# Fitting a nanobody to a mixed surface on a phosphatase

A surface that mixes aromatic rings, acidic side chains and exposed backbone poses a chemical problem: a binder must cover the nonpolar patches without stranding the polar groups between them. Here that surface belonged to 3-deoxy-D-manno-octulosonate 8-phosphate phosphatase from a Myxococcales bacterium, and the binder was a nanobody. Every structure and binding outcome below was computed, with nothing measured experimentally.

Target sequence: MKTPPFHITRAQVAARASRVRLVLVDNDGTLTDGQCYYTARGEEMKVYSLRDGIGVQLLREAGVETAIVSREASEIAARRAETLKLPYTFLGVENKLEHLAQIEATTGFKRDVMAYMGDDVGDLEIMRALSAVSLVGTPADGHGLLRDHAHFISDKPGGHGAFRAFAEWLLAWRA

Starting nanobody: QVQLVESGGGLVQPGRSLRLSCAASGYSFKYKLLAWYRQAPGKQRELVASIDTYGRTNYADSVKGRFTISRDNGKNTVYLQMNSLKPEDTAVYYCNVVTYNYWGQGTQVTVSS

Folding the sequences together gives this model.
């Protein structure tokens, strides 16, 4: 049983999905499984799913851009964004909801065309705000509070195709 | 620590032009989303222009057609060409590496008769 608690209709989902121009996505725990290899020099490696990269390509082919929004100012996340050729990346973001105005200004997109996928409590406020005007999702292993607010809950965990599942779900509603 | 240095500000008459530059040493602008912001006295800081990793630009309505943002990744520099300046363009202008939210110290632009 995974019906969203927000009473959003199928017609509303289709209308919102048709407006999406940008998908904001958390890095750790959403594009990754939340694991990181550490040495005495700090974090060395994160693991990303190639399936999620295909999700980015499918969205781009449909005219939808993707942007990473991360609390961590990670060079690893920056390099992943480079290899995915993302036009926008926002790292070192202490409060994602407060940062949304800067995201709107610098991208030229308004929040009602921004979908969001995140996995933990740091995503809660921005997901609540975007759930009112657009579409939000979480991985199978997303925090319980996010699952209560998500329009889409992937059957895949973070870092294992959860983002691609969200991308395909959004695109399935778009005509 | 990343240090961004703005230059090119000054006092100019209405209708004239200025070119602002922002450079970083030891830090690459390549693959970064870059922007210029400005803050007039008593007002909030506002976006002037942004340029993404593909070179696509976005402008505030108040400066469209007069200002041009550009980047030279080889010189690790972002520019703001400001033409047809008006008194309402008077502000401190800030360079911003949006990707990591790094800010410069700002450069004053004053447009006055």
């Amino acid at each position: 049983m995974k019906t969203p608690p927000f009473h959003i209709t199928r017609a509303q989902v289709a209308a919102r999905a048709s407006r999406v121009r940008l998908v904001l996505v958390d890095n750790d725990g959403t594009l990754t499984d939340g694991q990181c290899y550490y040495t005495a020099r700090g974090e060395e490696m994160k693991v990303y799913s190639l399936r999620d990269g295909i999700g980015v390509q499918l969205l781009r082919e449909a005219g939808v851009e993707t942007a990473i929004v991360s609390r961590e100012a990670s060079e690893i996340a920056a390099r992943r964004a480079e290899t995915l050729k993302l036009p926008y990346t926002f790292l070192g973001v202490e409060n994602k909801l407060e940062h949304l105005a800067q995201i709107e200004a610098t991208t030229g997109f308004k929040r009602d065309v921004m979908a969001y996928m995140g996995d933990d409590v740091g995503d809660l406020e921005i997901m609540r705000a975007l759930s009112a005007v657009s579409l939000v999702g979480t991985p199978a292993d997303g925090h319980g509070l996010l699952r209560d607010h998500a329009h889409f809950i992937s059957d895949k965990p973070g870092g294992h195709g959860a983002f691609r599942a969200f991308a395909e779900w959004l695109l399935a509603w778009r005509a | 620590q990343v240090q961004l240095v703005e230059s090119g500000g000054g006092l100019v008459q209405p209708g004239r032009s200025l070119r602002l530059s922002c450079a970083a040493s030891g830090y690459s602008f390549k693959y970064k989303l870059l922007a210029w912001y400005r803050q007039a006295p008593g007002k909030q800081r506002e976006l002037v222009a942004s340029i993404d990793t593909y070179g696509r630009t976005n402008y505030a309505d108040s400066v469209k057609g007069r200002f041009t943002i550009s980047r030279d990744n080889g010189k690790n520099t972002v520019y703001l060409q400001m033409n047809s300046l008006k008194p309402e363009d008077t502000a401190v202008y800030y360079c911003n590496v949006v990707t990591y939210n790094y800010w410069g110290q700002g450069t004053q632009v004053t447009v006055s008769s």

Residues are numbered sequentially along each chain, not by an antibody scheme. All mutations were in the nanobody, and each variant was built from and compared with the current lead, initially the starting design.

## D52K+Y100N

D52 in CDR2 lay against target P87 and Y88, while Y100 in CDR3 touched target A73 and L91 and hydrogen-bonded to E75. The predicted effect of D52K+Y100N was strongly unfavorable for binding, and the variant was discarded. No reliable pose emerged. Either the longer, positive lysine or the loss of the aromatic ring could have been responsible.

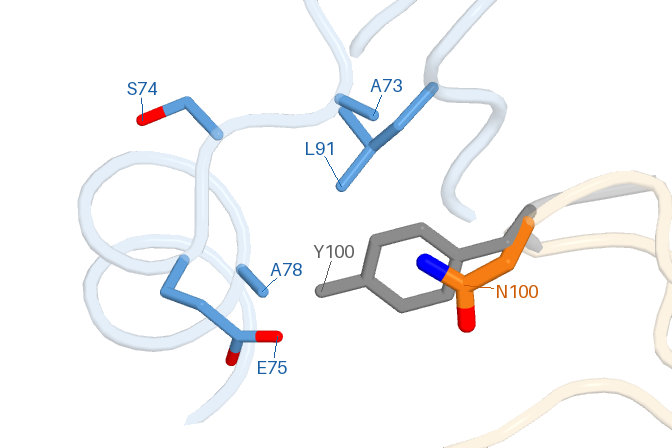
Y100N overlaid on the earlier pose near target A73, E75 and L91, with the old side chain gray, the new one orange and target residues blue. The close-ups each come from a single predicted structure, whose polar contacts are dashed; the description keeps to bonds found in a majority of the models.

## Y31H+T99Y

Y31 in CDR1 rested on target E82. T99 in CDR3 touched target T89 and L91, pairing backbone to backbone with L91. Our model suggested that Y31H+T99Y severely hindered recognition, so the lead stood. The complex could not be placed with confidence. A bulky ring at 99 may have disrupted the backbone pairing, although histidine could also have contributed.

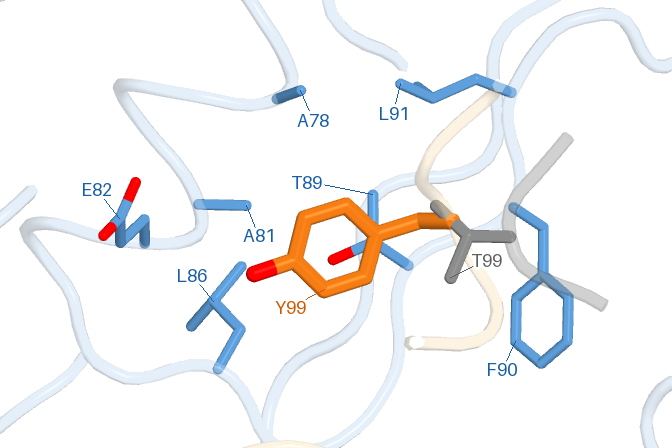
T99Y beside target T89, F90 and L91.

## D52S+Y54D

Next to D52 and its contacts with target P87 and Y88, Y54 covered target K85 and P87 and hydrogen-bonded to the K85 backbone. Predicted affinity following D52S+Y54D turned out higher, making this the current lead.

S52 kept the aspartate's contacts, while D54 only grazed target P87. Nearby, nanobody T53 gained a backbone hydrogen bond with P87, and nanobody R56 settled against target E65 and P87. A small, neutral residue at 52 may have let CDR2 sit closer, but the two mutations were not separated.

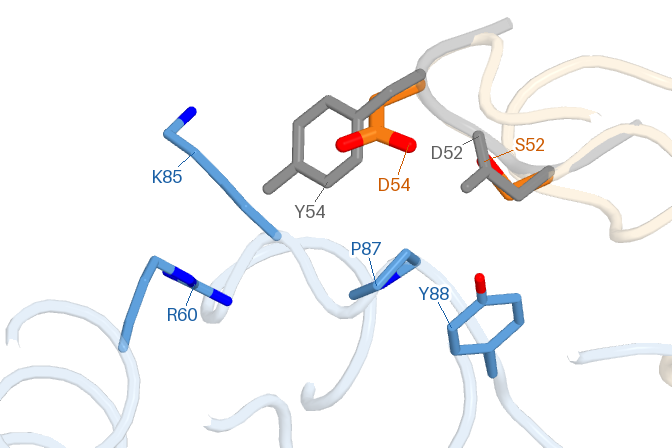
D52S+Y54D near target K85, P87 and Y88.

## L33F+D54Y

L33 in CDR1 contacted target Y88, F90 and T106, whereas D54 sat at the fringe. L33F+D54Y was computed to be roughly neutral for binding and was not kept. F33 additionally reached target T107, and Y54 met target K85 and L86, but nanobody R56 left target P87. Added aromatic surface apparently traded some contacts for others.

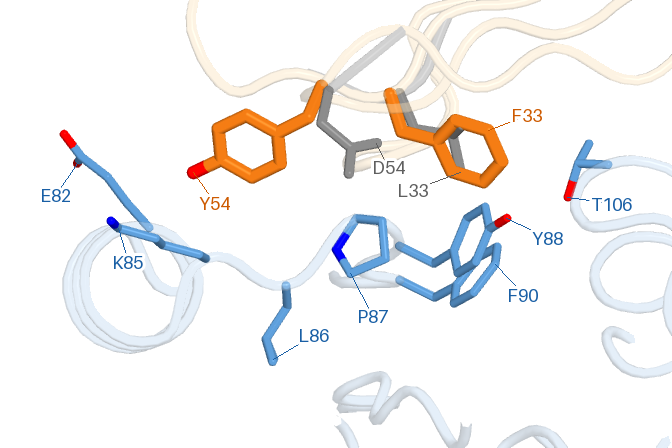
L33F+D54Y with target K85, L86, Y88, F90 and T106.

## S50N+T53I

Both CDR2 residues bonded to target backbone: S50 at T106, and T53 at L86 and P87. The model indicated that S50N+T53I greatly impaired recognition, leaving the lead unchanged. There was no dependable pose. Both mutations removed a hydroxyl and added bulk, which plausibly suited such close backbone contacts poorly.

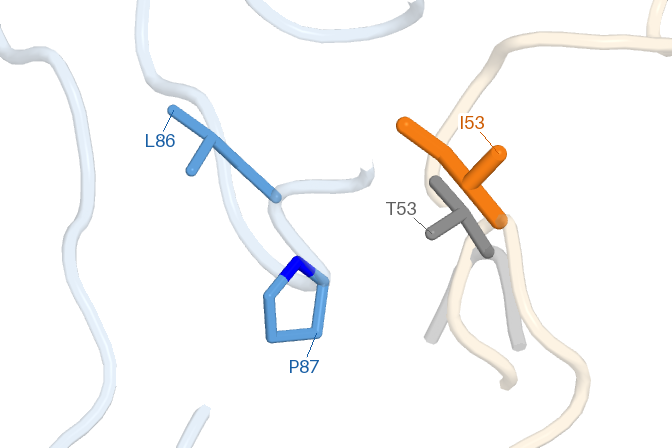
T53I next to target L86 and P87.

## S50K+N96F

S50 nestled against target T106, and N96 in CDR3 hydrogen-bonded to target Q102. Expected affinity after S50K+N96F was far lower, and the variant was dropped. Its placement was uncertain. Lysine may have been too long for the serine's space, and phenylalanine could not reproduce the amide's hydrogen bond.

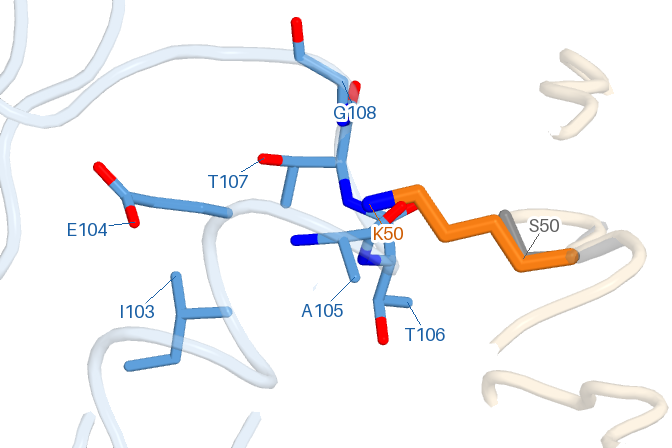
S50K overlaid on the earlier pose near target A105, T106 and T107.

## R56P

R56 in CDR2 formed a salt bridge with target E65 and leaned on P87. The modelled effect of R56P was highly unfavorable, so arginine stayed. No convincing complex formed. Proline removed the positive charge and may also have distorted the loop by restricting its backbone.

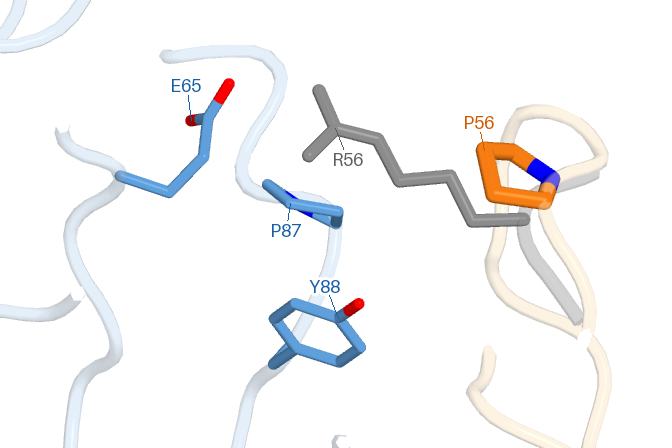
R56P overlaid on the earlier pose beside target E65, P87 and Y88.

## Y31S+K32L

In the current lead, Y31 touched and hydrogen-bonded to target E82, while K32 had no persistent partner. Our model suggested that Y31S+K32L enhanced recognition, and both mutations were carried forward. S31 still touched E82, L32 made no lasting contact, and nanobody Y100 picked up target A78. These small shifts did not clearly explain the gain.

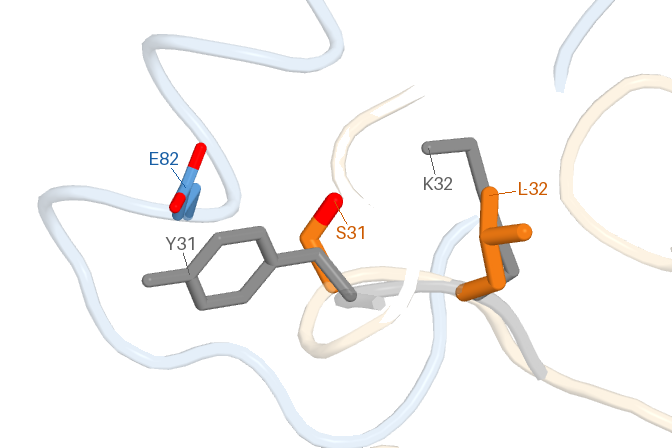
Y31S+K32L near target E82.

## S52G

S52 fitted against target P87 and Y88. Predicted affinity following S52G was lower, and serine was retained. Glycine scarcely reached P87. Nanobody T53 also lost its packing and backbone hydrogen bond with P87, and nanobody R56 lost its packing on target E65. The serine therefore seemed to support its neighbors as well as filling space.

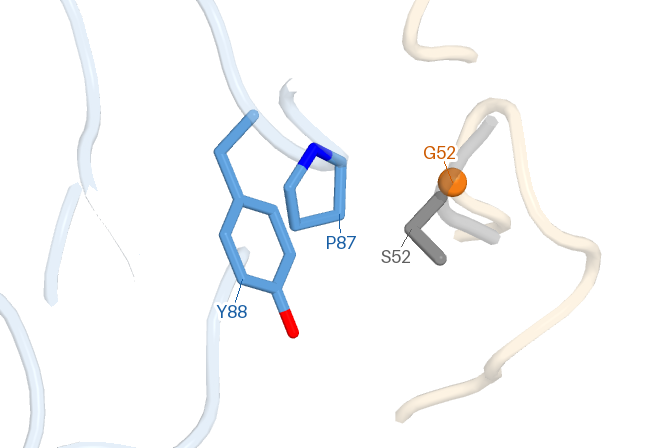
S52G beside target P87 and Y88.

## L33V

L33 spanned target Y88, F90 and T106. The computed effect of L33V was favorable for binding, and this variant became the current lead. V33 touched only Y88, so a smaller footprint accompanied a better prediction. The shorter, branched side chain may have fitted more comfortably, although the contacts alone did not establish why.

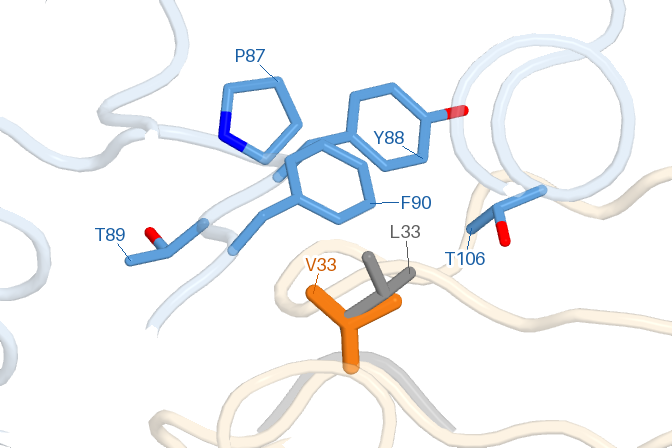
L33V facing target Y88, F90 and T106.

## S52N+T53S

S52 lay on target P87 and Y88, while T53 rested on P87 and bonded to the backbone of both L86 and P87. The model suggested that S52N+T53S hindered recognition, and it was set aside.

N52 added a hydrogen bond to target Y88, but S53 kept only the bond to L86. The salt bridge from nanobody K30 to target E82 also disappeared. A larger residue at 52, or the missing methyl at 53, may have unsettled the fit around P87.

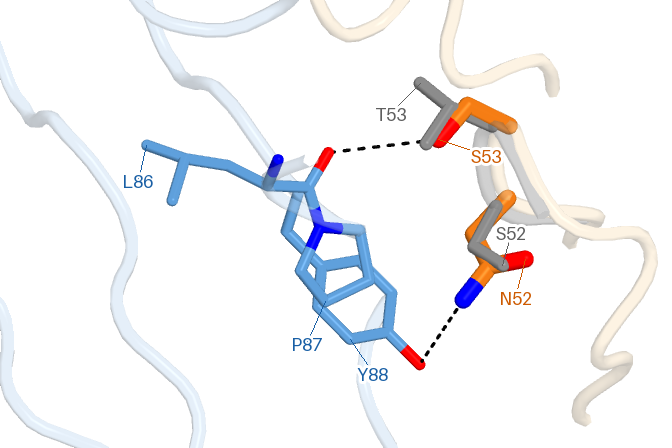
S52N+T53S along target L86, P87 and Y88.

## R56G

R56 still paired with target E65 and lay across P87. Modelled affinity after R56G turned out lower, so the lead was unchanged. Glycine held no stable contact with the target. Together with the more damaging proline, this suggested that arginine's charge and reach both mattered, and that proline carried an additional conformational cost.

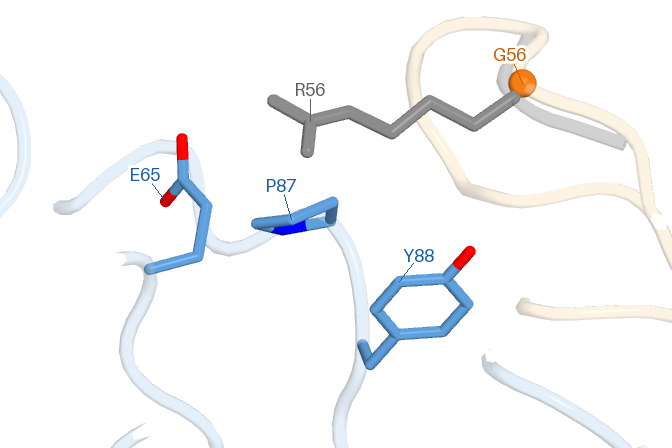
R56G near target E65 and P87.

## V33L+Y100R

V33 touched target Y88, and Y100 lay against target A73 and L91. The predicted effect of V33L+Y100R was strongly unfavorable, and neither mutation was kept.

L33 regained target F90 and T106. R100 formed a salt bridge with target E75 and bonded to the A73 backbone, but no longer covered L91. Nanobody K30, R56 and N96 lost interactions with target E82, P87 and Q102, respectively. Leucine had already fared worse than valine, so arginine could not take all the blame, but its new charge pair did not rescue the variant.

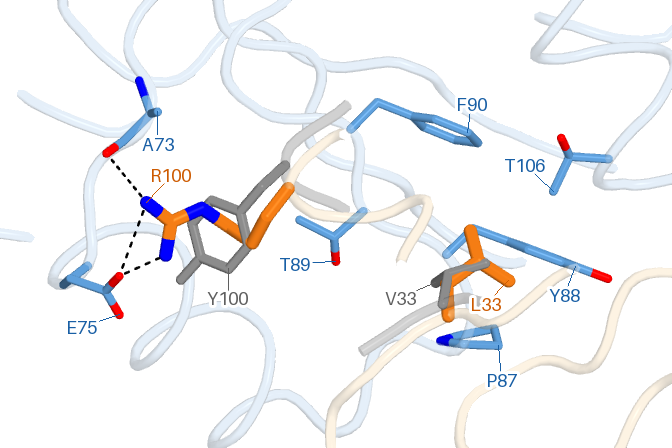
V33L+Y100R with target A73, E75, Y88, F90 and T106.

## N58Q+V98Y

N58 in CDR2 bonded to the backbone of target A105 and touched T107 and G108. V98 in CDR3 sat against target F90 and T106. Our model suggested that N58Q+V98Y greatly weakened recognition, and the lead stood.

Q58 bonded to the target backbone at T107 instead. Y98 hydrogen-bonded to target Q102, which lost its contacts with nanobody Y37 and N96. The larger side chains seemed to displace existing interactions.

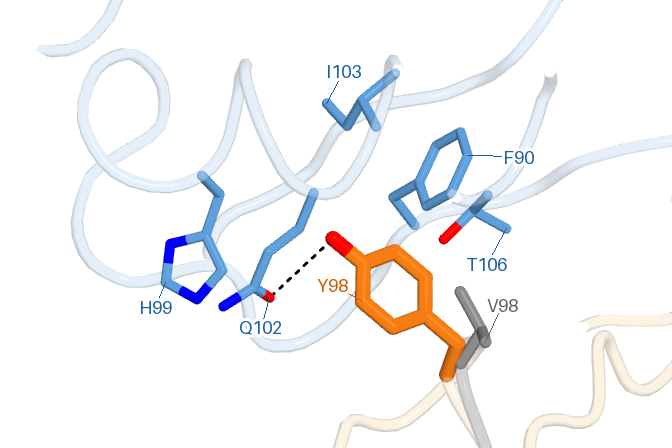
V98Y among target F90, Q102 and T106.

## S31Y+S52D

S31 touched target E82, and S52 met target P87 and Y88. Predicted affinity following S31Y+S52D was far lower, and both serines remained. No trustworthy pose was found. Both restored residues had been accommodated in the starting design, so their cost probably depended on the intervening mutations.

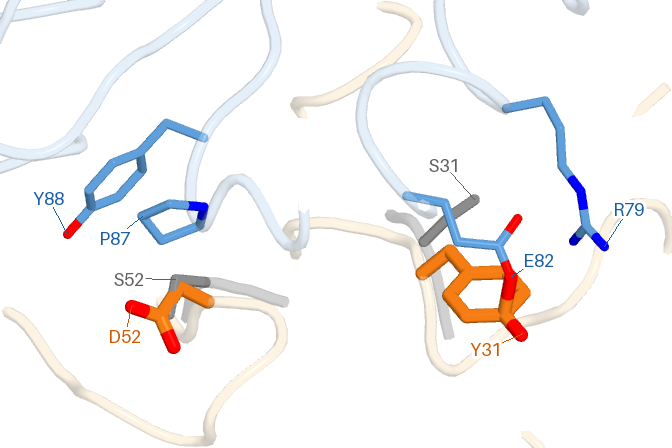
S31Y+S52D near target E82, P87 and Y88.

## Y31S+K32L+L33V+D52S+Y54D

The best design overall was the lead established by L33V. It had a confidently modelled interface and was predicted to bind far better than the starting nanobody.

Final nanobody: QVQLVESGGGLVQPGRSLRLSCAASGYSFKSLVLAWYRQAPGKQRELVASISTDGRTNYADSVKGRFTISRDNGKNTVYLQMNSLKPEDTAVYYCNVVTYNYWGQGTQVTVSS

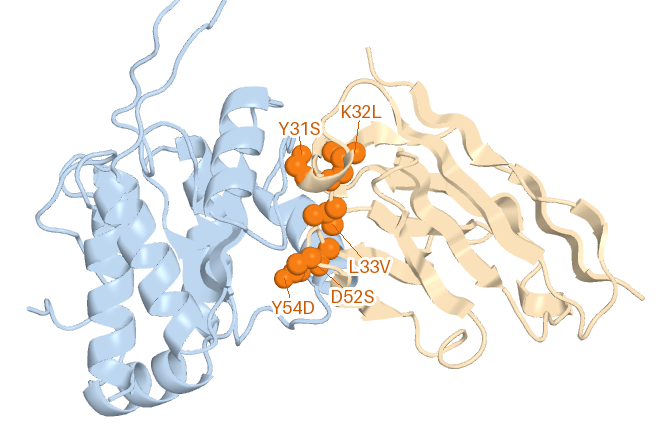
The final complex, with the target pale blue, the nanobody pale orange and side chains that differ from the start as orange spheres.

## What this target asks of a binder

The predictions favored compact side chains against target P87 and Y88: valine at nanobody position 33 and serine at 52, where glycine appeared too small. They also favored retaining S50, T53, N58 and T99, which hydrogen-bonded to exposed target backbone, although these were only changed in pairs.

Around this core, nanobody R56 and K30 supplied positive partners for target E65 and E82, with S31 also touching E82. In CDR3, N96 offered an amide to target Q102, V98 a small nonpolar group to target F90 and T106, and Y100 a ring to target A73 and L91.

The models argued against removing the arginine at 56, and against variants that added bulk at 50, 52, 98 or 99. Above all, they did not favor gaining a new hydrogen bond or salt bridge at the expense of the surrounding fit.